# Substitutions in a minibinder against a Bacteroidota SET domain protein

Target, a SET domain-containing protein from Bacteroidota (possibly one domain of it): MIPLPLVIPEPIKNDRVDFARVVRNPATGQFSLHATAFFDQGEMICEFGAVEIVDTPSYKTLQVGLRKHILLYPDCLQYTNHGCDPNVFFDTDKMQLIALKSVQPGDEMVFFYPSTEWKMASEFKCTCGTDQCLGIIKGASALTEEILQNYRLTSFIHLQLKNR

Starting design, an 81-residue minibinder: QMSLEEIAALSYEELMAYLQRLMAQAERGELDPAQVEGLSLEDARRVARVMRAKGQSNAEVFDFLLLVHDIREIYERQQAQ

Backbone model:
């Protein structure tokens, strides 16, 4: 197989929203979500919602409660990857995607998965390459308060930490 | 017992009031199995789609889905004891 250039991601034709586009890395087949506009720190990027609530997590879901995982609307949001130095936050109280820092067009949008996920269905090795990288990504339940205090967390995760 | 079409035709306020009454019944162990069968995950997804088409906000649709999920969870827990 002749390797394809890794620097030419291929956008998905049917994912049209005004704030982002989904791209596919042809070398790995992995998807990512990239901003198509500027957002200042603290700015709302989009409102989001739920198509469905399910009892168990999957690669598509976002946790909002102990046995409550949503399938995101718009569905392009399922392609938001993990970052240990995140630039976006899913505010599940307001149902808004918030910029944690300046986001420029073309930037990949990443969130801290433990900010919403109490226990991960599957742990994975993070390849973000940042100085903050945690290595193996687990849910918030596996992280110390020392680590978690550096991140904005949903009220669901704060409640779980309080009851831990 | 309301059909899917009847549930989907309610205003948001009427729908949430109906579901809050079902929640209270579920908490008392008084929920009729037929009422739960009319609130399947598939039916809830279809009602949510109609709500969005009517212009209900994402937060309103989420509150609906959450309430349906909670009603079903309480009912199923009681049946498993």
């Amino acid at each position: 197989m002749i390797p394809l250039p890794l620097v030419i991601p291929e956008p998905i034709k049917n994912d049209r929203v005004d704030f982002a586009r989904v791209v596919r890395n042809p070398a790995t087949g992995q998807f990512s979500l990239h901003a198509t506009a500027f957002f200042d720190q603290g700015e709302m990027i989009c409102e989001f919602g739920a198509v469905e609530i399910v009892d168990t997590p999957s690669y598509k879901t976002l946790q909002v409660g102990l046995r409550k995982h949503i399938l995101l609307y718009p569905d392009c949001l399922q392609y938001t990857n993990h970052g240990c130095d995140p630039n976006v936050f899913f505010d599940t109280d307001k149902m808004q995607l918030i910029a944690l820092k300046s986001v420029q067009p073309g930037d990949e949008m990443v969130f801290f998965y433990p900010s919403t996920e109490w226990k991960m269905a599957s742990e994975f090795k993070c390849t973000c390459g940042t100085d903050q990288c945690l290595g193996i990504i687990k849910g918030a339940s596996a992280l110390t308060e020392e680590i978690l205090q550096n991140y904005r967390l949903t009220s669901f995760i704060h409640l779980q930490l309080k009851n831990r | 017992q309301m059909s899917l079409e009847e549930i989907a035709a309610l205003s948001y306020e009427e729908l949430m009031a109906y579901l809050q009454r079902l929640m209270a019944q579920a908490e008392r162990g008084e929920l009729d199995p037929a009422q739960v069968e009319g609130l399947s995950l598939e039916d809830a997804r279809r009602v949510a789609r109609v709500m969005r088409a009517k212009g209900q906000s994402n937060a309103e649709v989420f509150d609906f889905l959450l309430l349906v999920h909670d009603i079903r969870e309480i009912y199923e827990r009681q049946q498993a004891q």

The site centered on the target's strand residues Gly49 to Val54. Ile53, Val64, Ile70 and Met95 formed a hydrophobic patch, bordered by the charged Glu52, Asp55, Arg67 and Lys68. The starting binder met this surface with helices 4 and 5. All structures and binding changes here came from computational predictions, and none was measured. Each variant was built on the running best and compared with it.

## Glu73Ala

Glu73, on binder helix 5, formed a salt bridge with target Arg67. Replacing it with alanine left predicted affinity about the same. Alanine made no lasting contact, so the bridge probably contributed little, as is common for ion pairs exposed to water. The starting design remained the running best.

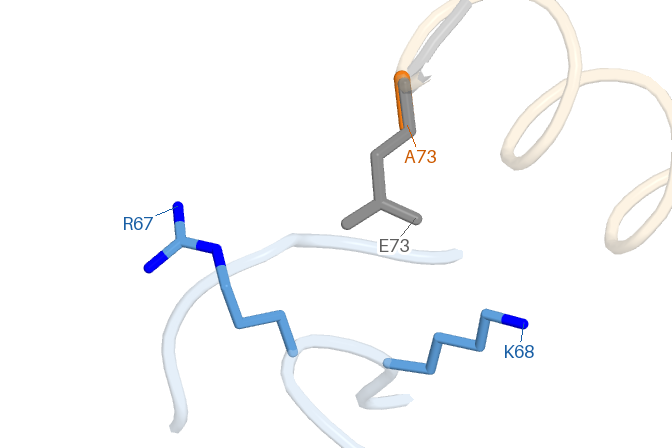
Glu73Ala near target Arg67 and Lys68, with the old side chain in gray, the new one in orange and target residues in blue. Throughout, dashed lines are the polar contacts of just the one model drawn; the description keeps to bonds found in a majority of the models.

## Val61Ala

Binder Val61, on helix 5, only grazed target Ala50. Alanine here was predicted to impair binding severely, and the variant was dropped. The model could no longer place the binder reliably. So light a contact does not explain this, although valine may have supported the packing of the binder's own helices.

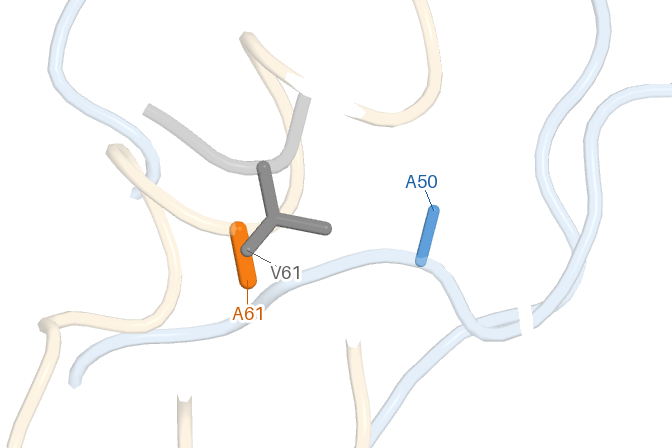
Val61Ala beside target Ala50.

## Leu41Arg

On binder helix 4, Leu41 lay just within reach of target Glu52 and Ile53. With arginine in its place, predicted affinity increased, and this variant became the running best. Arg41 brushed the target from Glu52 to Asp55, while binder His69 lost its hydrogen bond to the backbone of target Arg67. These contacts do not account for the gain. One possibility is that leucine was poorly suited to this acidic edge.

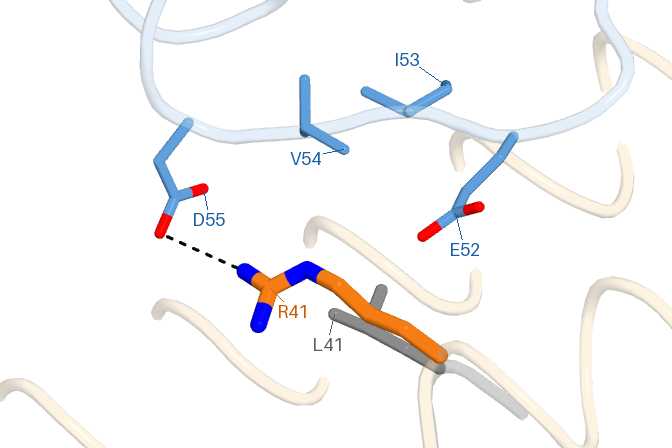
Leu41Arg with target Glu52, Ile53, Val54 and Asp55.

## Arg52Lys

Binder Arg52, on helix 4, hydrogen-bonded to the backbone of target Ala50 and rested against target Tyr73. Predicted affinity fell sharply with lysine, which was not kept. No dependable binding arrangement emerged. Charge alone was apparently insufficient: lysine lacks arginine's flat guanidinium group, which can donate hydrogen bonds while lying against an aromatic ring.

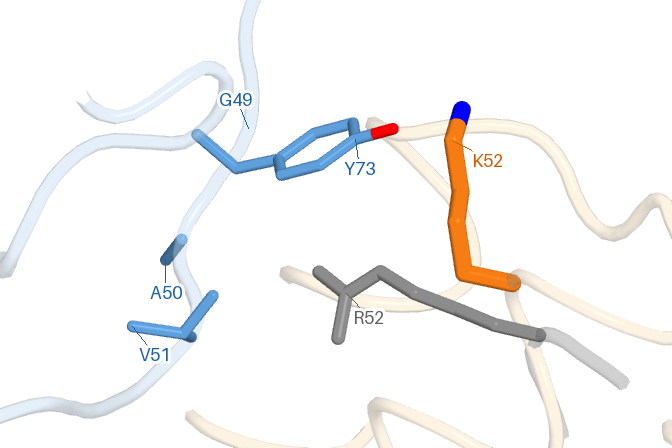
Arg52Lys with target Gly49, Ala50, Val51 and Tyr73.

## Asp70Thr

Asp70 of binder helix 5 made a salt bridge with target Lys68. Threonine was predicted to impair binding, so aspartate stayed. Thr70 hardly reached the lysine, and binder His69 stopped packing against it. Binder Glu73 picked up a bridge to Lys68, but this apparently did not replace an acid at position 70.

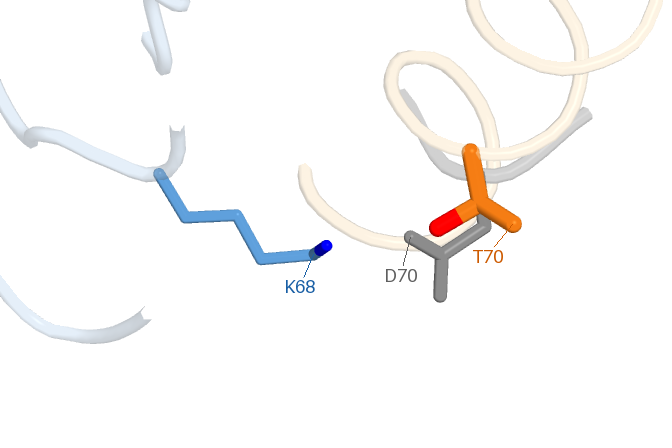
Asp70Thr beside target Lys68.

## Arg41Gly

Binder Arg41 had only glancing contacts with target Glu52 through Asp55. Cutting it back to glycine made no appreciable difference to predicted binding, and the running best kept arginine. Gly41 just reached target Glu52, and binder His69 recovered its bond to the target Arg67 backbone. The earlier gain may therefore have owed more to removing leucine than to adding arginine.

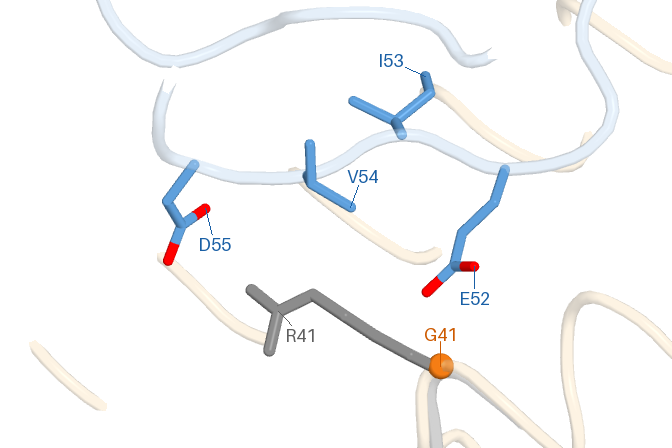
Arg41Gly with target Glu52, Ile53, Val54 and Asp55.

## Asn58Met

Binder Asn58, on helix 5, sat against target Phe48 and Gly49. Methionine caused a large decrease in predicted affinity and was discarded. It contacted target Glu47, Phe48 and Tyr73 but not Gly49. Binder Arg52 lost its bond to the target Ala50 backbone, and binder His69 no longer packed on target Lys68. A long nonpolar side chain probably fitted poorly against this stretch of backbone and disturbed the neighboring arginine.

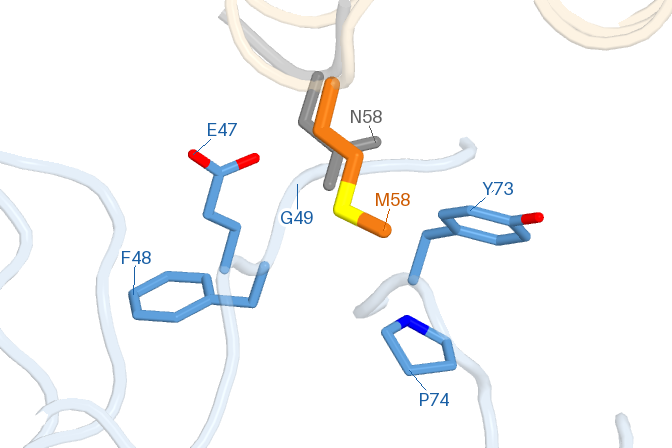
Asn58Met with target Glu47, Phe48, Gly49, Tyr73 and Pro74.

## Asn58Leu + Leu66Phe

This variant changed binder Asn58, next to target Phe48 and Gly49, along with helix 5's Leu66, which touched target Ile53 and Lys68. The pair was predicted to impair binding greatly and was not carried forward.

The binder shifted on the target. Leu58 contacted only target Glu47, while Phe66 spread over target Ile53, Val64, Lys68 and Ile70. Binder Ala59 reached target Lys94, and binder Phe62 gained target Gly49 and Ala50. However, binder Arg52 lost its hold on target Ala50 and Tyr73, and binder Arg45 stopped packing on target Val51. The new packing seemingly could not offset those losses, though neither substitution can be blamed individually.

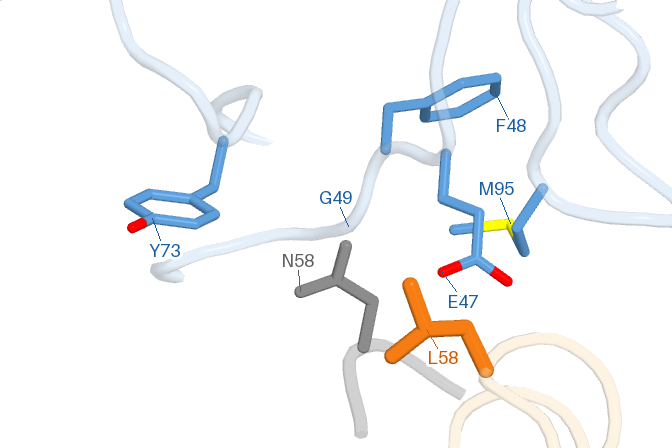
Asn58Leu with target Glu47, Phe48, Gly49, Tyr73 and Met95.

## Arg52His + Asn58Gln

Here histidine replaced binder Arg52, the partner of target Ala50 and Tyr73, and glutamine replaced binder Asn58, the partner of target Phe48 and Gly49. Predicted affinity decreased, leaving the running best unchanged.

Both new residues reproduced the old contacts. Binder Ala48 and Arg49 also gained packing on target Val51, and Arg49 bridged to target Asp75, but binder Phe62 lost target Met95. The altered side-chain lengths may have moved the binder slightly off the hydrophobic patch. Their separate effects were unresolved.

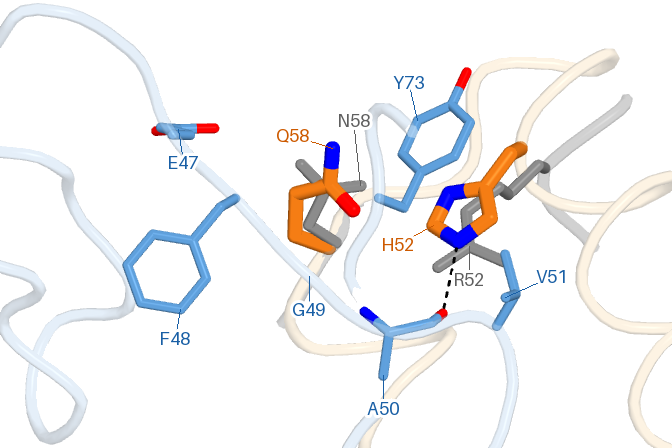
Arg52His + Asn58Gln with target Glu47 through Val51 and Tyr73.

## Ile7Leu

Ile7, on binder helix 1, had no persistent contact with the target. Leucine was predicted to leave binding essentially unchanged and was not adopted. It too stayed clear of the target, so the result was consistent with a conservative exchange outside the interface.

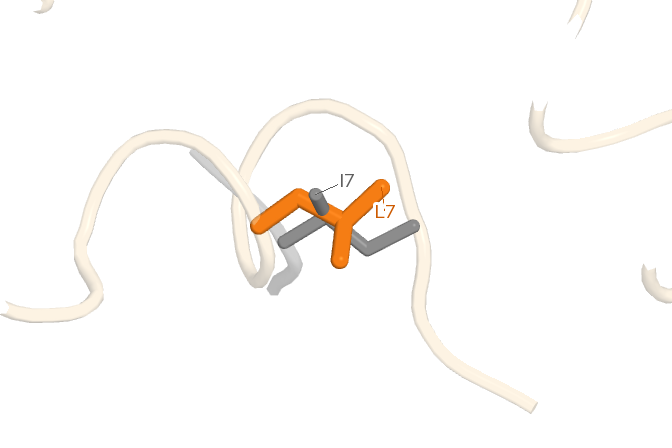
Ile7Leu, with no target residue near enough to be drawn.

## Leu66Glu

Binder Leu66 packed against target Ile53 and Lys68. Glutamate was predicted to improve binding, and the variant became the running best. Glu66 gave up Ile53 but still lay along Lys68 and now formed a salt bridge with it. Binder His69 also regained its bond to the target Arg67 backbone. Glutamate probably suited this spot because its methylene groups could rest on the lysine's chain while its carboxylate met the charged tip.

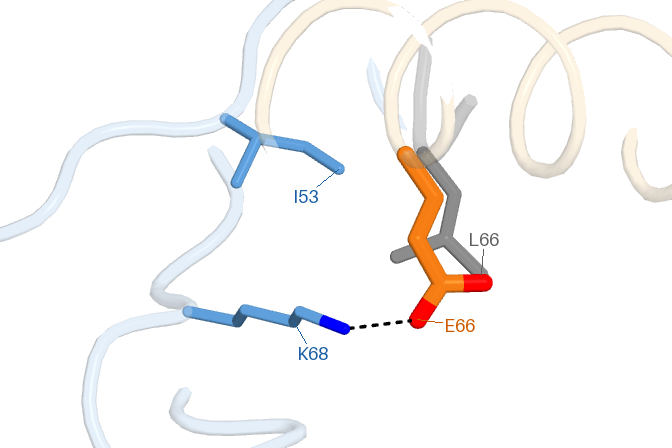
Leu66Glu with target Ile53 and Lys68.

## Ala59Gln + Arg77Glu

Neither Ala59 nor Arg77, both on binder helix 5, touched the target consistently. Changing them to glutamine and glutamate increased predicted affinity, and both entered the running best. Gln59 lightly touched target Asp93 and Met95, while Glu77 made no stable contact. The contacts explain little here. Glutamine's reach or a more negative helix near target Arg67 and Lys68 might have helped, but neither substitution was tested alone.

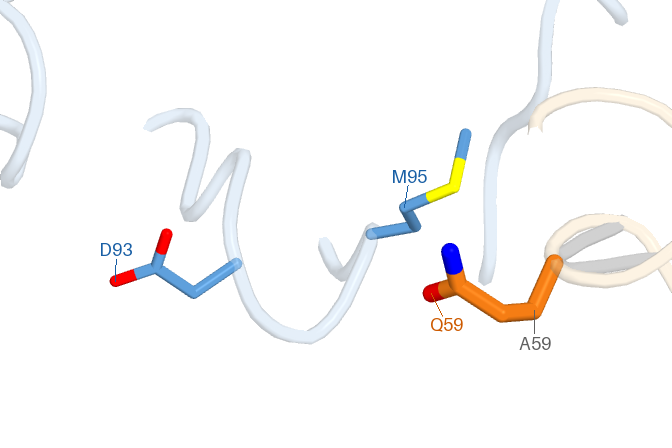
Ala59Gln with target Asp93 and Met95.

## Asn58Thr + Phe62His

In the running best, binder Asn58 packed on target Phe48 and Gly49 and now also hydrogen-bonded to the Phe48 backbone. Binder Phe62, on helix 5, covered target Ile53, Val64, Ile70 and Met95. Threonine and histidine at these positions were predicted to impair binding severely, and both were dropped.

Thr58 retained only the packing on Phe48. His62 kept Ile70 and Met95, touched Gly49 and bonded to the Ala50 backbone, but left Ile53 and Val64. The lost bond at 58, the smaller and more polar ring at 62, or both could have been responsible.

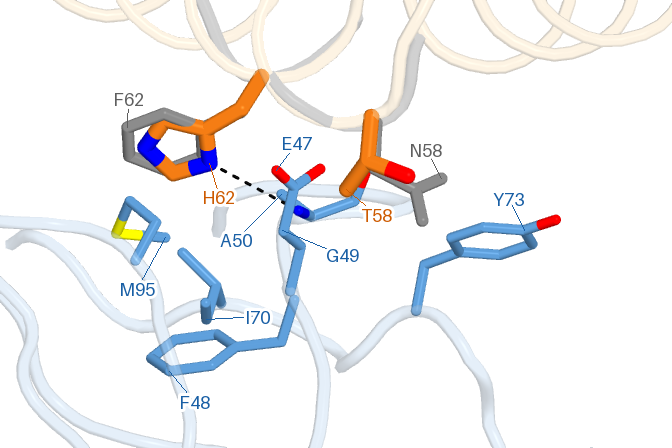
Asn58Thr + Phe62His with target Glu47 through Ala50, Ile70, Tyr73 and Met95, with the old binder overlaid on the new pose.

## Arg45Lys + Phe62Tyr

Binder Arg45, on helix 4, packed on target Val51 and bridged to target Glu52, while binder Phe62 occupied the hydrophobic patch. With lysine and tyrosine, predicted affinity held roughly level, so the running best stood. Lys45 preserved the arginine's contacts and added packing on Glu52, and Tyr62 covered the same residues as phenylalanine. Keeping a positive charge and a large aromatic ring was probably enough.

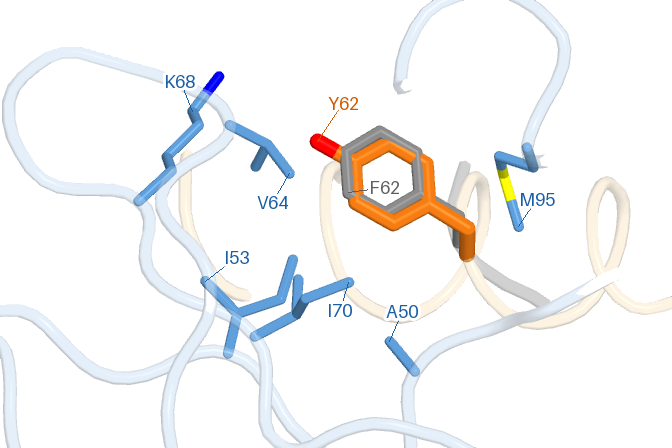
Phe62Tyr with target Ala50, Ile53, Val64, Lys68, Ile70 and Met95.

## Arg41Ala

By this stage binder Arg41 packed against target Glu52 and formed a salt bridge with it. Alanine had little effect on predicted binding, and arginine was retained. Ala41 only skimmed Glu52. As with glycine, the arginine side chain appeared dispensable, perhaps because binder Arg45 already paired with that glutamate.

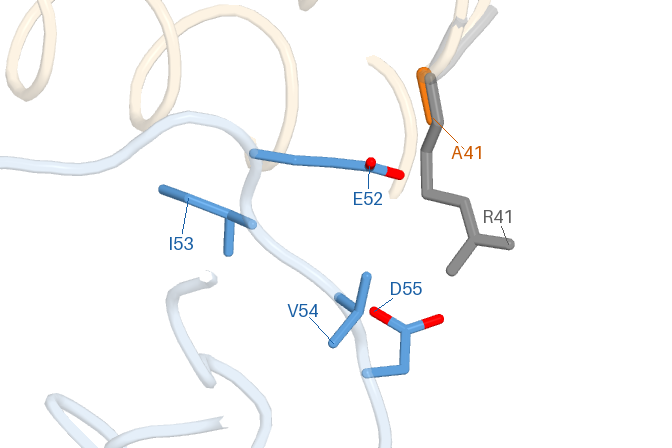
Arg41Ala with target Glu52, Ile53, Val54 and Asp55.

## The resulting design and the target's preferences

The overall best carried Leu41Arg + Ala59Gln + Leu66Glu + Arg77Glu. Its predicted affinity was far higher than that of the starting design, and its interface was modelled with confidence.

Final sequence: QMSLEEIAALSYEELMAYLQRLMAQAERGELDPAQVEGLSREDARRVARVMRAKGQSNQEVFDFLELVHDIREIYEEQQAQ

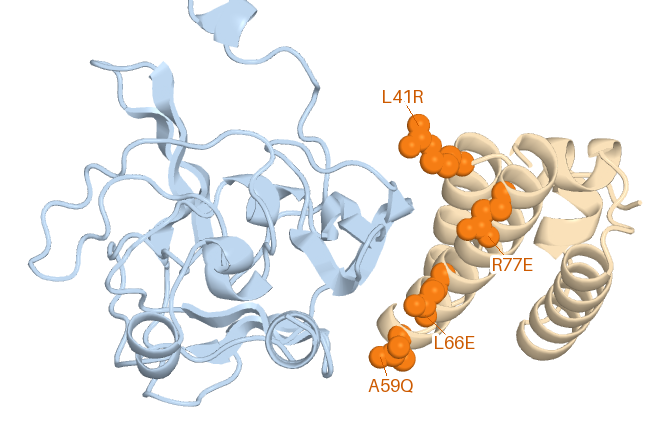
The final complex, with the target in pale blue, the binder in pale orange and side chains that differ from the start as orange spheres.

The predictions favored a large aromatic at binder position 62, phenylalanine or tyrosine, over the target's Ile53, Val64, Ile70 and Met95. They favored binder Arg52 and Asn58 along the target backbone from Phe48 to Ala50, and acids at binder positions 66 and 70 around target Lys68. Binder Leu65 and His69 also packed on target Ile53 but were never varied. Position 45 accepted either arginine or lysine opposite target Glu52, with lysine tested only alongside Tyr62. Gln59 and Glu77 were favored as a pair.

Binder positions 7, 41 and 73 tolerated change, although leucine was disfavored at 41. The predictions argued against lysine at 52, alanine at 61, threonine at 70 and methionine at 58. Histidine at 52 or 62 and phenylalanine at 66 appeared only in pairs with weaker predicted binding, and every variant that replaced binder Asn58 was predicted to bind less well.